The target was a fungal-type protein kinase domain-containing protein from Aspergillus brasiliensis, possibly a single domain of it. The site was a helical surface flanked by loops, with a pair of arginines at one edge.

The target sequence was: MAAQPVSVFARHVTLFSALTAIKPDSTVSPVSILWMNTCVAFFPLLSGFKIASKEVVWREDKELDCVALQVAMLEPAPESLHQNTVPSERLVFVVQCRSPEKDTPAEWKLAEDQLLAYCVGNTNGTRRTFAATAIGTRVKFWRYDRPTLTPLMEDDKTYDLLDGTASYEVEQCLNYIRENSWTGAQNGTDLS

The starting binder was a 118-residue nanobody: QVQLQESGGGLVQAGGSLRLSCAGSGRTSSLYNMAWFRQAPGKEREFVSSIDLSDGETVYRDSVKGRFTIARDNAANAVYLQMNSLKPEDTAVYYCAANYPGDGFSYWGQGTQVTVSS

Computed backbone of the complex, before any changes:
Amino acid sequence: MAAQPVSVFARHVTLFSALTAIKPDSTVSPVSILWMNTCVAFFPLLSGFKIASKEVVWREDKELDCVALQVAMLEPAPESLHQNTVPSERLVFVVQCRSPEKDTPAEWKLAEDQLLAYCVGNTNGTRRTFAATAIGTRVKFWRYDRPTLTPLMEDDKTYDLLDGTASYEVEQCLNYIRENSWTGAQNGTDLS
Amino acid sequence: QVQLQESGGGLVQAGGSLRLSCAGSGRTSSLYNMAWFRQAPGKEREFVSSIDLSDGETVYRDSVKGRFTIARDNAANAVYLQMNSLKPEDTAVYYCAANYPGDGFSYWGQGTQVTVSS
């Protein structure tokens, strides 16, 4: 039986440290730290990506309910004759982070609805983007194609990063998203 | 800036219907979406439905699909939510929300209470 590849979540000490900092009683903060650093690793600034975080408060009691991470991509290298305008950008990936206590079937369904609402209300009129829900150490990947979210992976499952096989699949999915970022995203004004 | 005012909440028996309205005033001509959210005590605010104000495309959470209908009223710069076949689990404060291009859902009404008794 061939040896399983070791994912970046085990190979890279910084990502491993961020992953193992997530405990069952953690707030959303360690989850968002893991995913911010994961996004930085897979979507580098020098390749034209910008990453932002946005705290999302869904309750009037003002406690932080989740953190959304946005990965935007600037239009690849336009002609210099057209550089007197700001390059266009697309939202290519969104990660919604939630605390591990939310790792229940009901909360996963709520998170799906909230991710849909986030994508619908996107600031750039996004029509298509990749997305993920991250609850504790578990993640599920989506394709947003307005007005729907559909699972990106055919088996419609969540992946536990603490599991070596699952974490390798997550790495492959992130590589796929990076390689297909520009063509996999669309704003409402990008019609052809 | 847009201001949003909900109306139409109340008490209704299970299986009944209510129609919520949300009137927008102020800067309404550049709104991108209007939406309904709801929040039960002790729970997170959850998405219910939205409508794209440019093309009329609607989005619904699964649990309300087929029972709730969002629609816009062009004459009144308003949207409404027709809620049919109401269940006790639909009990919540319902909030109207809106966004401009460049913003997420950042503008909210004060909310209207919907109570569904069994």
């Amino acid at each position: 039986m061939a040896a399983q590849p070791v994912s970046v979540f085990a190979r890279h000490v910084t990502l491993f440290s961020a992953l193992t900092a997530i405990k069952p009683d953690s707030t959303v903060s360690p989850v968002s730290i893991l995913w911010m650093n994961t996004c930085v690793a897979f979507f580098p600034l020098l390749s034209g990506f910008k990453i932002a975080s946005k705290e999302v408060v869904w309750r009037e009691d003002k406690e932080l309910d989740c953190v959304a991470l946005q990965v935007a991509m600037l239009e690849p290298a336009p002609e210099s004759l057209h550089q007197n305008t700001v390059p266009s950008e697309r939202l290519v990936f969104v990660v919604q982070c939630r605390s591990p206590e939310k790792d229940t079937p009901a909360e996963w369904k709520l998170a799906e609805d909230q991710l849909l609402a986030y994508c619908v209300g996107n600031t750039n009129g996004t029509r298509r983007t990749f997305a993920a829900t991250a609850i504790g150490t578990r993640v599920k990947f989506w394709r947003y194609d307005r007005p729907t979210l559909t699972p990106l992976m055919e088996d419609d499952k969540t992946y536990d990063l603490l599991d070596g096989t699952a974490s390798y699949e997550v790495e492959q999915c992130l590589n796929y998203i990076r390689e297909n970022s520009w063509t996999g995203a669309q704003n409402g004004t990008d019609l052809s | 800036q847009v201001q949003l005012q909900e109306s139409g909440g109340g008490l209704v028996q299970a299986g009944g219907s209510l129609r919520l309205s949300c009137a927008g005033s102020g800067r309404t001509s550049s709104l991108y979406n209007m939406a309904w959210f709801r929040q039960a005590p002790g729970k997170e605010r959850e998405f219910v439905s939205s409508i794209d104000l440019s093309d009329g495309e609607t989005v619904y959470r699964d649990s309300v699909k087929g029972r709730f209908t969002i629609a816009r009223d062009n004459a009144a710069n308003a949207v409404y939510l027709q809620m049919n076949s109401l269940k006790p689990e639909d009990t919540a404060v319902y909030y109207c929300a809106a966004n401009y291009p460049g913003d997420g859902f950042s503008y909210w009404g004060q909310g209207t209470q919907v109570t569904v008794s069994s």

Residues are numbered sequentially along each chain, not by an antibody scheme. All structures and binding outcomes here came from computation rather than experiment.

In the starting model, the nanobody's framework lay against target Trp58 and the helix around Ala117. Among its binding loops, CDR2 faced target Arg127 and Arg146, while CDR1 and CDR3 met the stretch from Val120 to Gly125. Each variant was made from the running best, initially this design.

Binding under Asp52Ser + Gly102Tyr + Gly104Ile was predicted to be severely impaired. Binder Asp52 had formed a salt bridge with target Arg146, and the two CDR3 glycines had grazed the surface. No reliable pose emerged, so lost charge and added bulk were both possible causes.

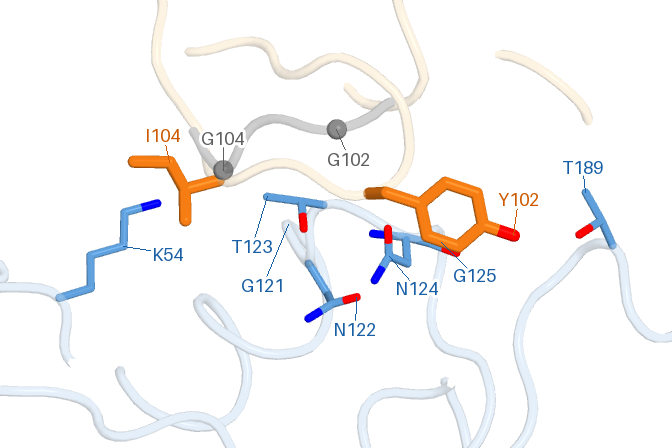
Gly102Tyr and Gly104Ile are laid onto the earlier pose near target Lys54, Gly121 and Asn124, with old side chains gray, new ones orange and target residues blue. These views use one predicted model apiece and draw its polar contacts as dashes; the text counts only contacts that most of the models share.

After Tyr32Arg + Asp55Ser + Val59Ile, predicted binding was greatly reduced. Binder Tyr32 had hydrogen-bonded to the backbone of target Gly125, Asp55 had brushed Arg127, and Val59 had rested on Leu116, Val120 and Pro147. The variant could not be placed confidently; a more positive binder may have suited the arginine edge poorly.

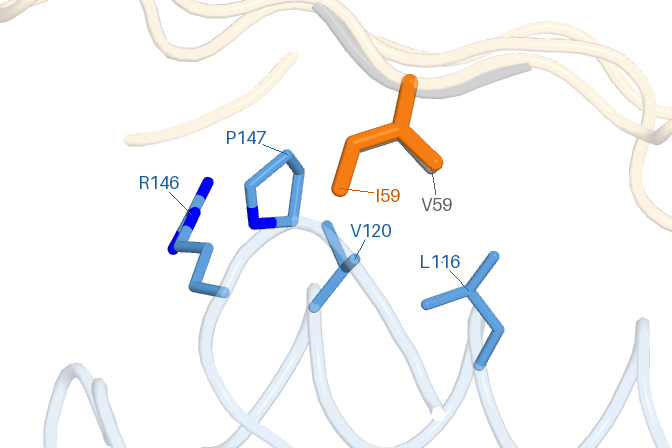
Val59Ile is laid onto the earlier pose beside target Leu116, Val120 and Pro147.

The computed effect of Ser50Leu + Glu57Lys + Val59Ile was strongly negative. Binder Glu57 had paired with both target arginines, so lysine plausibly turned attraction into repulsion. Without a dependable pose, crowding by the two enlarged residues near target Val120 could not be excluded.

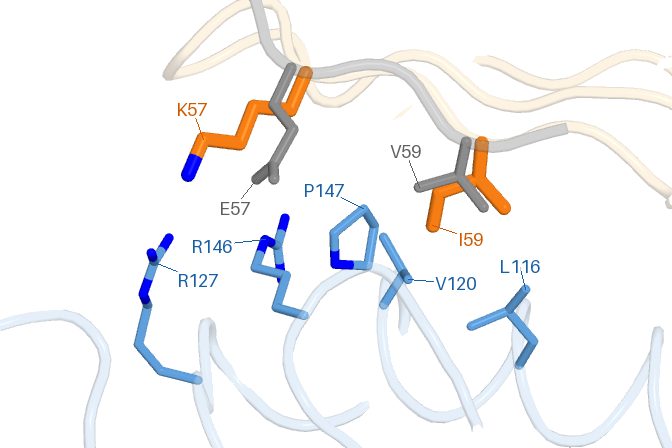
Val59Ile and Glu57Lys are shown with target Val120, Arg127 and Arg146.

The Ser50Tyr + Asp103Ser variant was expected to bind far more weakly than the running best. Binder Ser50 had only skimmed target Val120, and Asp103 the stretch from Gly121 to Thr123. Tyrosine may have been too large, but no trustworthy complex was available to show it.

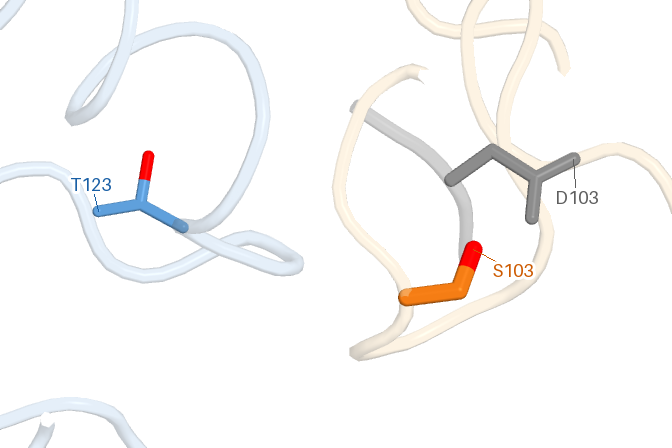
Asp103Ser is shown beside target Thr123.

Modelled binding under Asp103Gln + Phe105Leu was badly impaired, and the pose was uncertain. The ring of binder Phe105 had covered target Val120 and Gly121. Glycine leaves a flat patch on a helix, which branched leucine might cover less well, although the change at 103 could also have contributed.

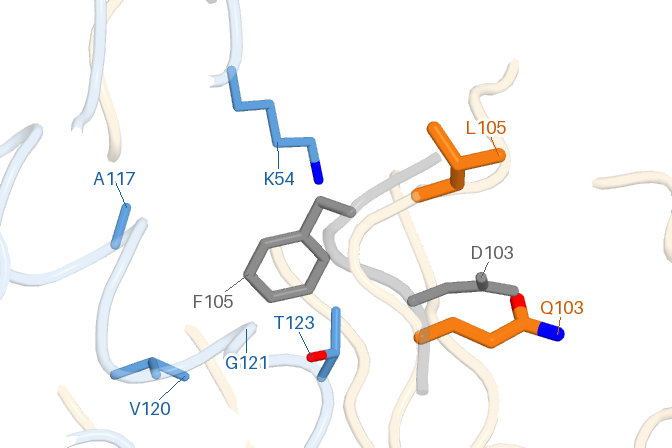
Phe105Leu and Asp103Gln are laid onto the earlier pose near target Val120, Gly121 and Thr123.

After Phe105Met alone, predicted binding fell sharply, with no settled pose. Methionine is hydrophobic but flexible, so this single change suggested that the patch at target Val120 and Gly121 needed the shape of a ring as well as nonpolar contact.

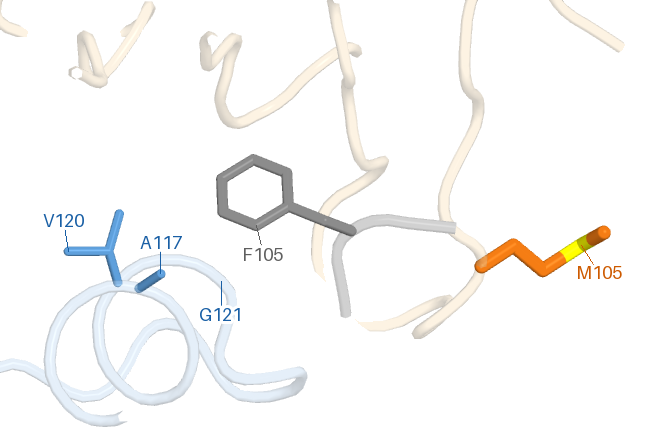
Phe105Met is laid onto the earlier pose against target Ala117, Val120 and Gly121.

The predicted effect of Gly102Tyr was negative, though milder than that of the earlier triple change containing it. Binder Gly102 had lightly touched target Thr123 and Asn124. The variant's placement was unreliable, but tyrosine may have crowded the loop or restricted its backbone.

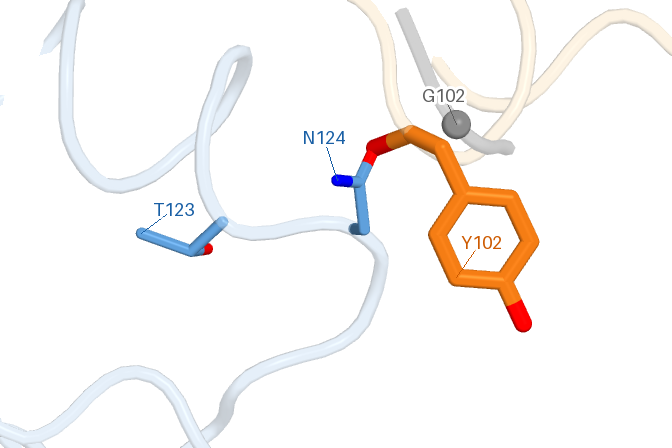
Gly102Tyr is shown next to target Thr123 and Asn124.

The Gly104Leu variant was expected to bind much more weakly, and gave no credible pose. Binder Gly104 had made only marginal contact with target Lys54 and Gly121. A residue with so little contact can still matter, here perhaps by letting CDR3 approach the helix closely.

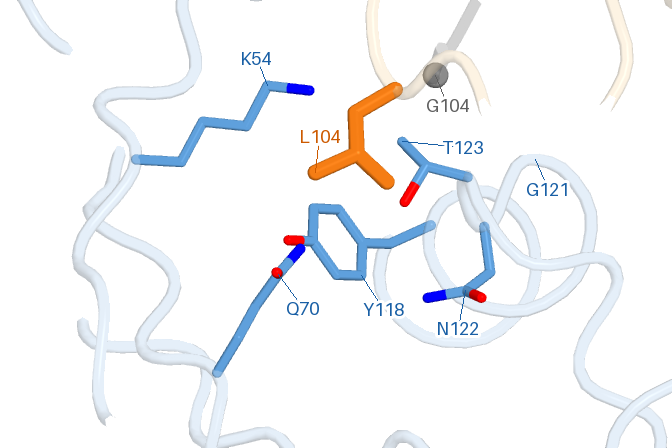
Gly104Leu is laid onto the earlier pose among target Lys54, Tyr118, Gly121 and Asn122.

Binding under Asp52Glu + Gly104Ala + Phe105Leu was predicted to be heavily impaired. These modest-looking changes lengthened the acid facing target Arg146, added a methyl group near Gly121 and removed the ring over Val120. With the pose unresolved, their contributions could not be separated.

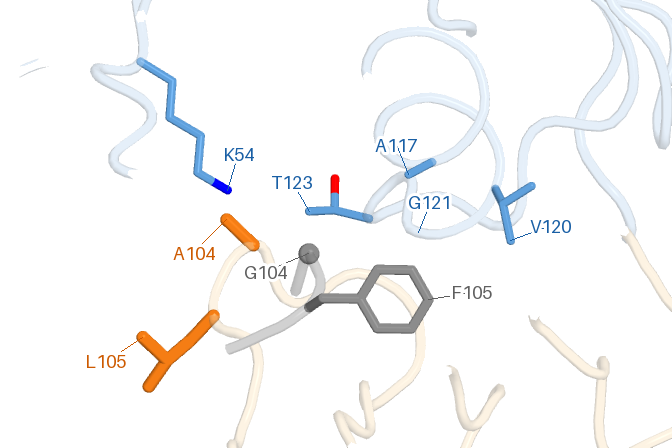
Phe105Leu and Gly104Ala are laid onto the earlier pose near target Lys54, Val120 and Gly121.

After Tyr32Glu, predicted binding improved, and this variant became the running best. The CDR1 tyrosine had packed against target Gly125 and hydrogen-bonded to its backbone, whereas glutamate merely grazed Asn124 and Gly125. These contacts did not explain the gain, although extra negative charge may have suited the nearby arginines.

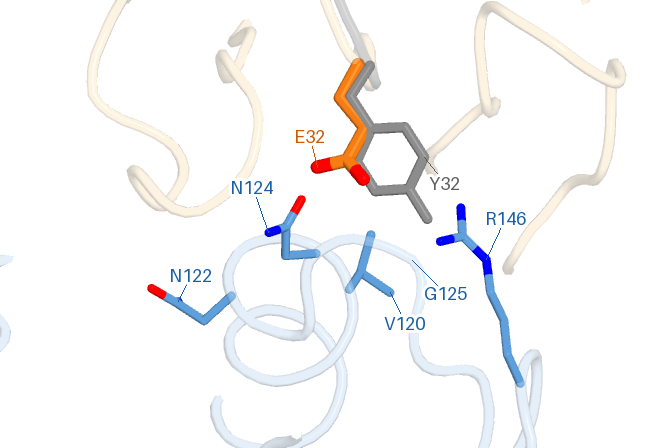
Tyr32Glu is shown with target Asn124, Gly125 and Arg146.

The computed effect of Asp55Tyr + Phe105Arg was strongly negative, leaving no reliable pose. In the running best, binder Asp55 formed a salt bridge with target Arg127. The variant removed that acid and put a charge where phenylalanine had covered target Val120 and Gly121; either could have been costly.

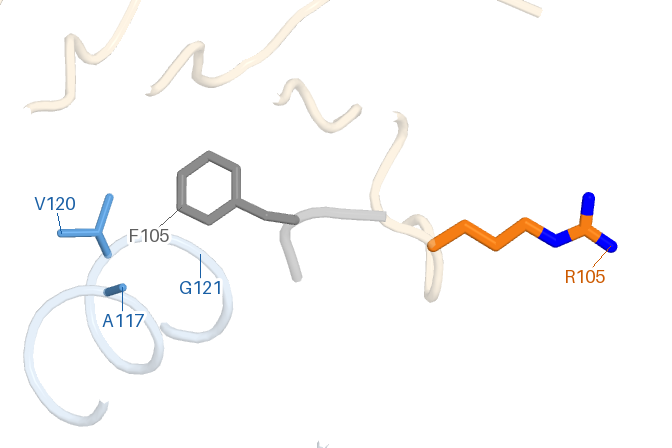
Phe105Arg is laid onto the earlier pose beside target Ala117, Val120 and Gly121.

The Asp52Arg + Glu57Asp + Phe105Trp variant was expected to bind more tightly, and all three changes were carried forward. Binder Trp105 kept the packing on target Val120 and Gly121 and added a hydrogen bond to the Ala117 backbone, which phenylalanine's ring cannot donate. Binder Asp57 retained the salt bridge to target Arg146 and gained a backbone hydrogen bond to it, while binder Val59 now packed there too.

However, binder Arg52 sat close to both target arginines, and positions 55 and 57 lost their salt bridges to Arg127. The gains presumably outweighed these costs, so the result did not show that every change had helped.

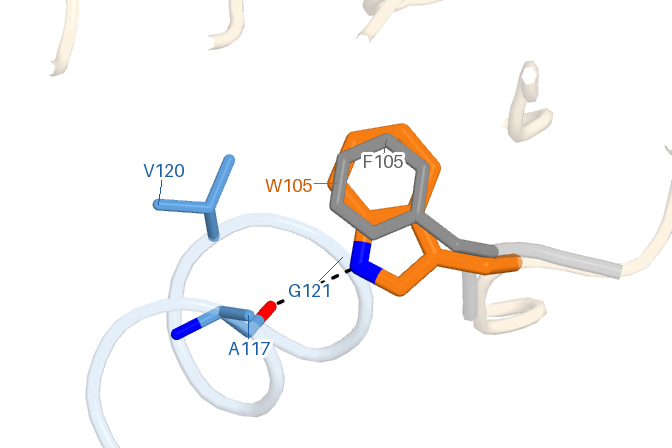
Phe105Trp is shown against target Ala117, Val120 and Gly121.

Modelled binding under Tyr100Phe + Gly104Val was severely impaired, with no convincing pose. Binder Tyr100 had scarcely touched target Gly121, but the backbone of Gly104 by now hydrogen-bonded to Gly121 and Asn122. Valine probably disturbed this close approach, consistent with Gly104Leu, although loss of the tyrosine hydroxyl was not tested alone.

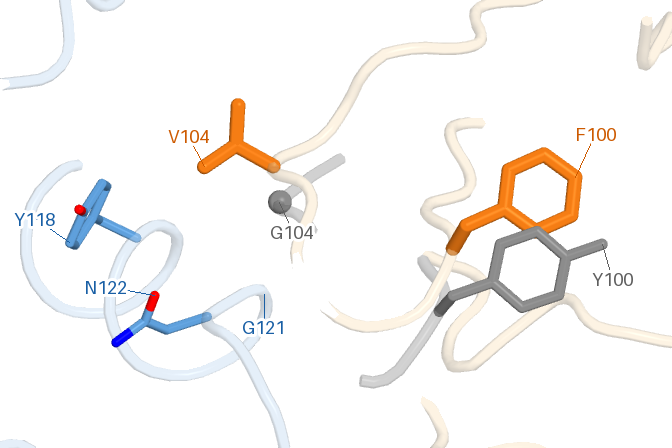
Gly104Val and Tyr100Phe are shown near target Tyr118, Gly121 and Asn122.

After Gly102Phe, predicted binding was reduced. The new ring packed against target Asn124, which glycine had only brushed, but backbone hydrogen bonds from binder Arg45 to target Gln114 and from binder Asp57 to target Arg146 disappeared. Accommodating the ring may have shifted the whole nanobody.

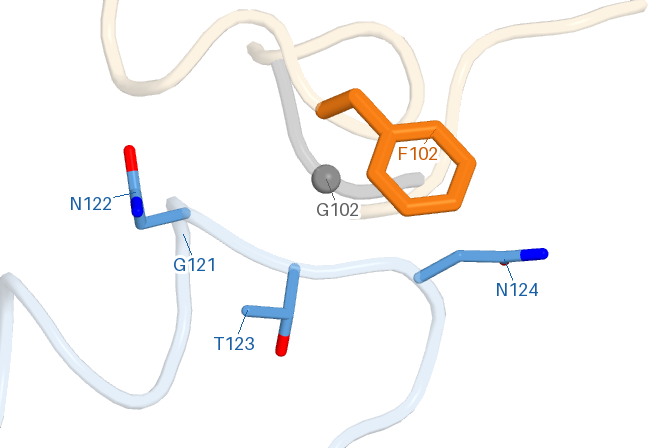
Gly102Phe is shown beside target Gly121 through Asn124.

The predicted effect of Arg52Lys + Asp57Ile was negative. Lysine kept a positive charge against target Arg146, while isoleucine gave up the salt bridge and backbone hydrogen bond to that residue. Binder Val59 also lost its packing there. Removal of the acid seemed the likelier cause.

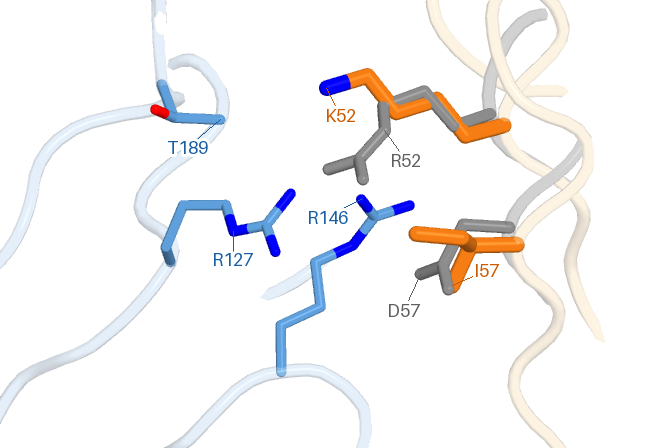
Arg52Lys and Asp57Ile are shown with target Arg127 and Arg146.

The Ser50Ala + Arg52Asp variant was expected to bind more tightly, and it became the running best. Restoring binder Asp52 replaced like-charge contacts with a salt bridge to target Arg127, and binder Asp55 regained its own bridge to that arginine. Ala50, like serine, only skimmed target Val120. The charge reversal offered the clearer explanation, though it was not isolated.

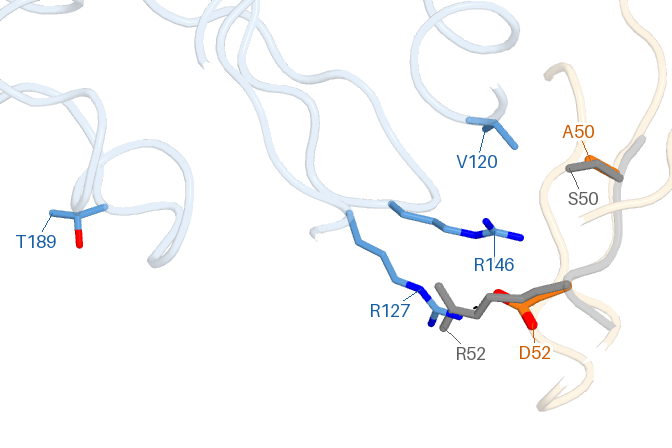
Arg52Asp and Ser50Ala are shown with target Val120, Arg127 and Arg146.

Binding under Asp52Glu + Asp57Tyr was predicted to be impaired. Binder Glu52 paired with target Arg146 instead of Arg127, and Asp55 also reached Arg146. Tyr57 lay against target Arg146 and Pro147 without aspartate's polar bonds. Binder Asn33 lost its hydrogen bond to Arg146, Val59 its packing there, and Glu44 its packing on target Trp58. The new salt bridges apparently did not compensate.

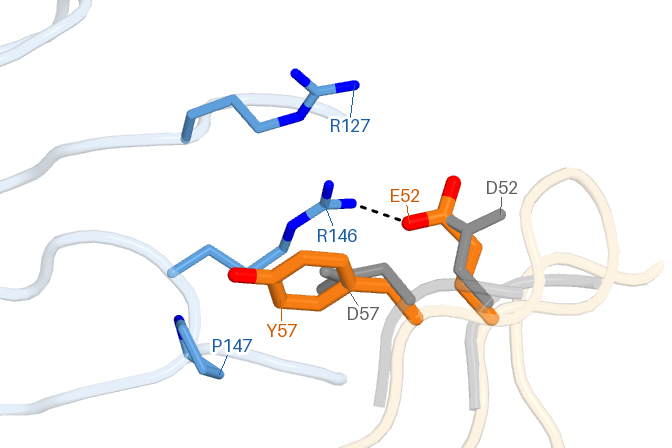
Asp57Tyr and Asp52Glu are shown with target Arg127, Arg146 and Pro147.

The best design overall carried Tyr32Glu + Ser50Ala + Glu57Asp + Phe105Trp, with position 52 back at its original aspartate. It had a confidently modelled interface and was predicted to bind far better than the start.

Its sequence was: QVQLQESGGGLVQAGGSLRLSCAGSGRTSSLENMAWFRQAPGKEREFVSAIDLSDGDTVYRDSVKGRFTIARDNAANAVYLQMNSLKPEDTAVYYCAANYPGDGWSYWGQGTQVTVSS

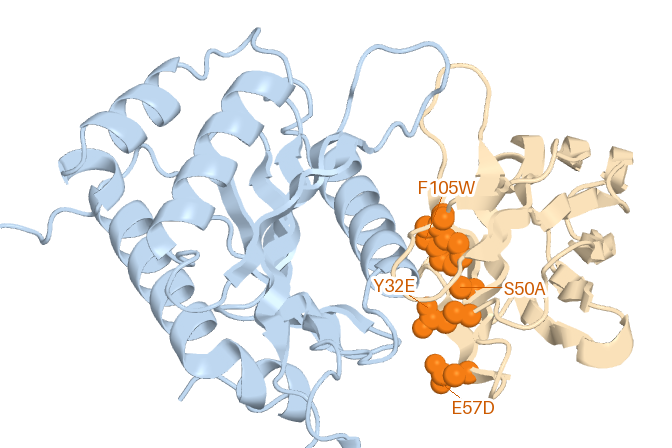
The final complex is shown with the target pale blue, the binder pale orange and the side chains that differ from the start as orange spheres.

Against this target, the predictions favored an aromatic residue at binder position 105 over target Val120 and Gly121, with tryptophan also bonding to the helix backbone. They favored glycine at 102 and 104, and aspartates at 52, 55 and 57 facing target Arg127 and Arg146. Glutamate was preferred to tyrosine at 32, and every running best kept a small residue at 50 and valine at 59.

The remaining interface was never varied. Binder Phe37 and Phe47 supplied aromatic packing around target Ala117, while binder Glu44, Arg61 and Asp62 made salt bridges, and Asn33, Arg45 and Asn99 made hydrogen bonds. The predictions most clearly disfavored bulk at the two CDR3 glycines and loss of the ring at 105. Less directly, since the evidence came from combined changes, they argued against large residues at 50, removal of the acid at 57, and positive charge opposite the target's arginine pair.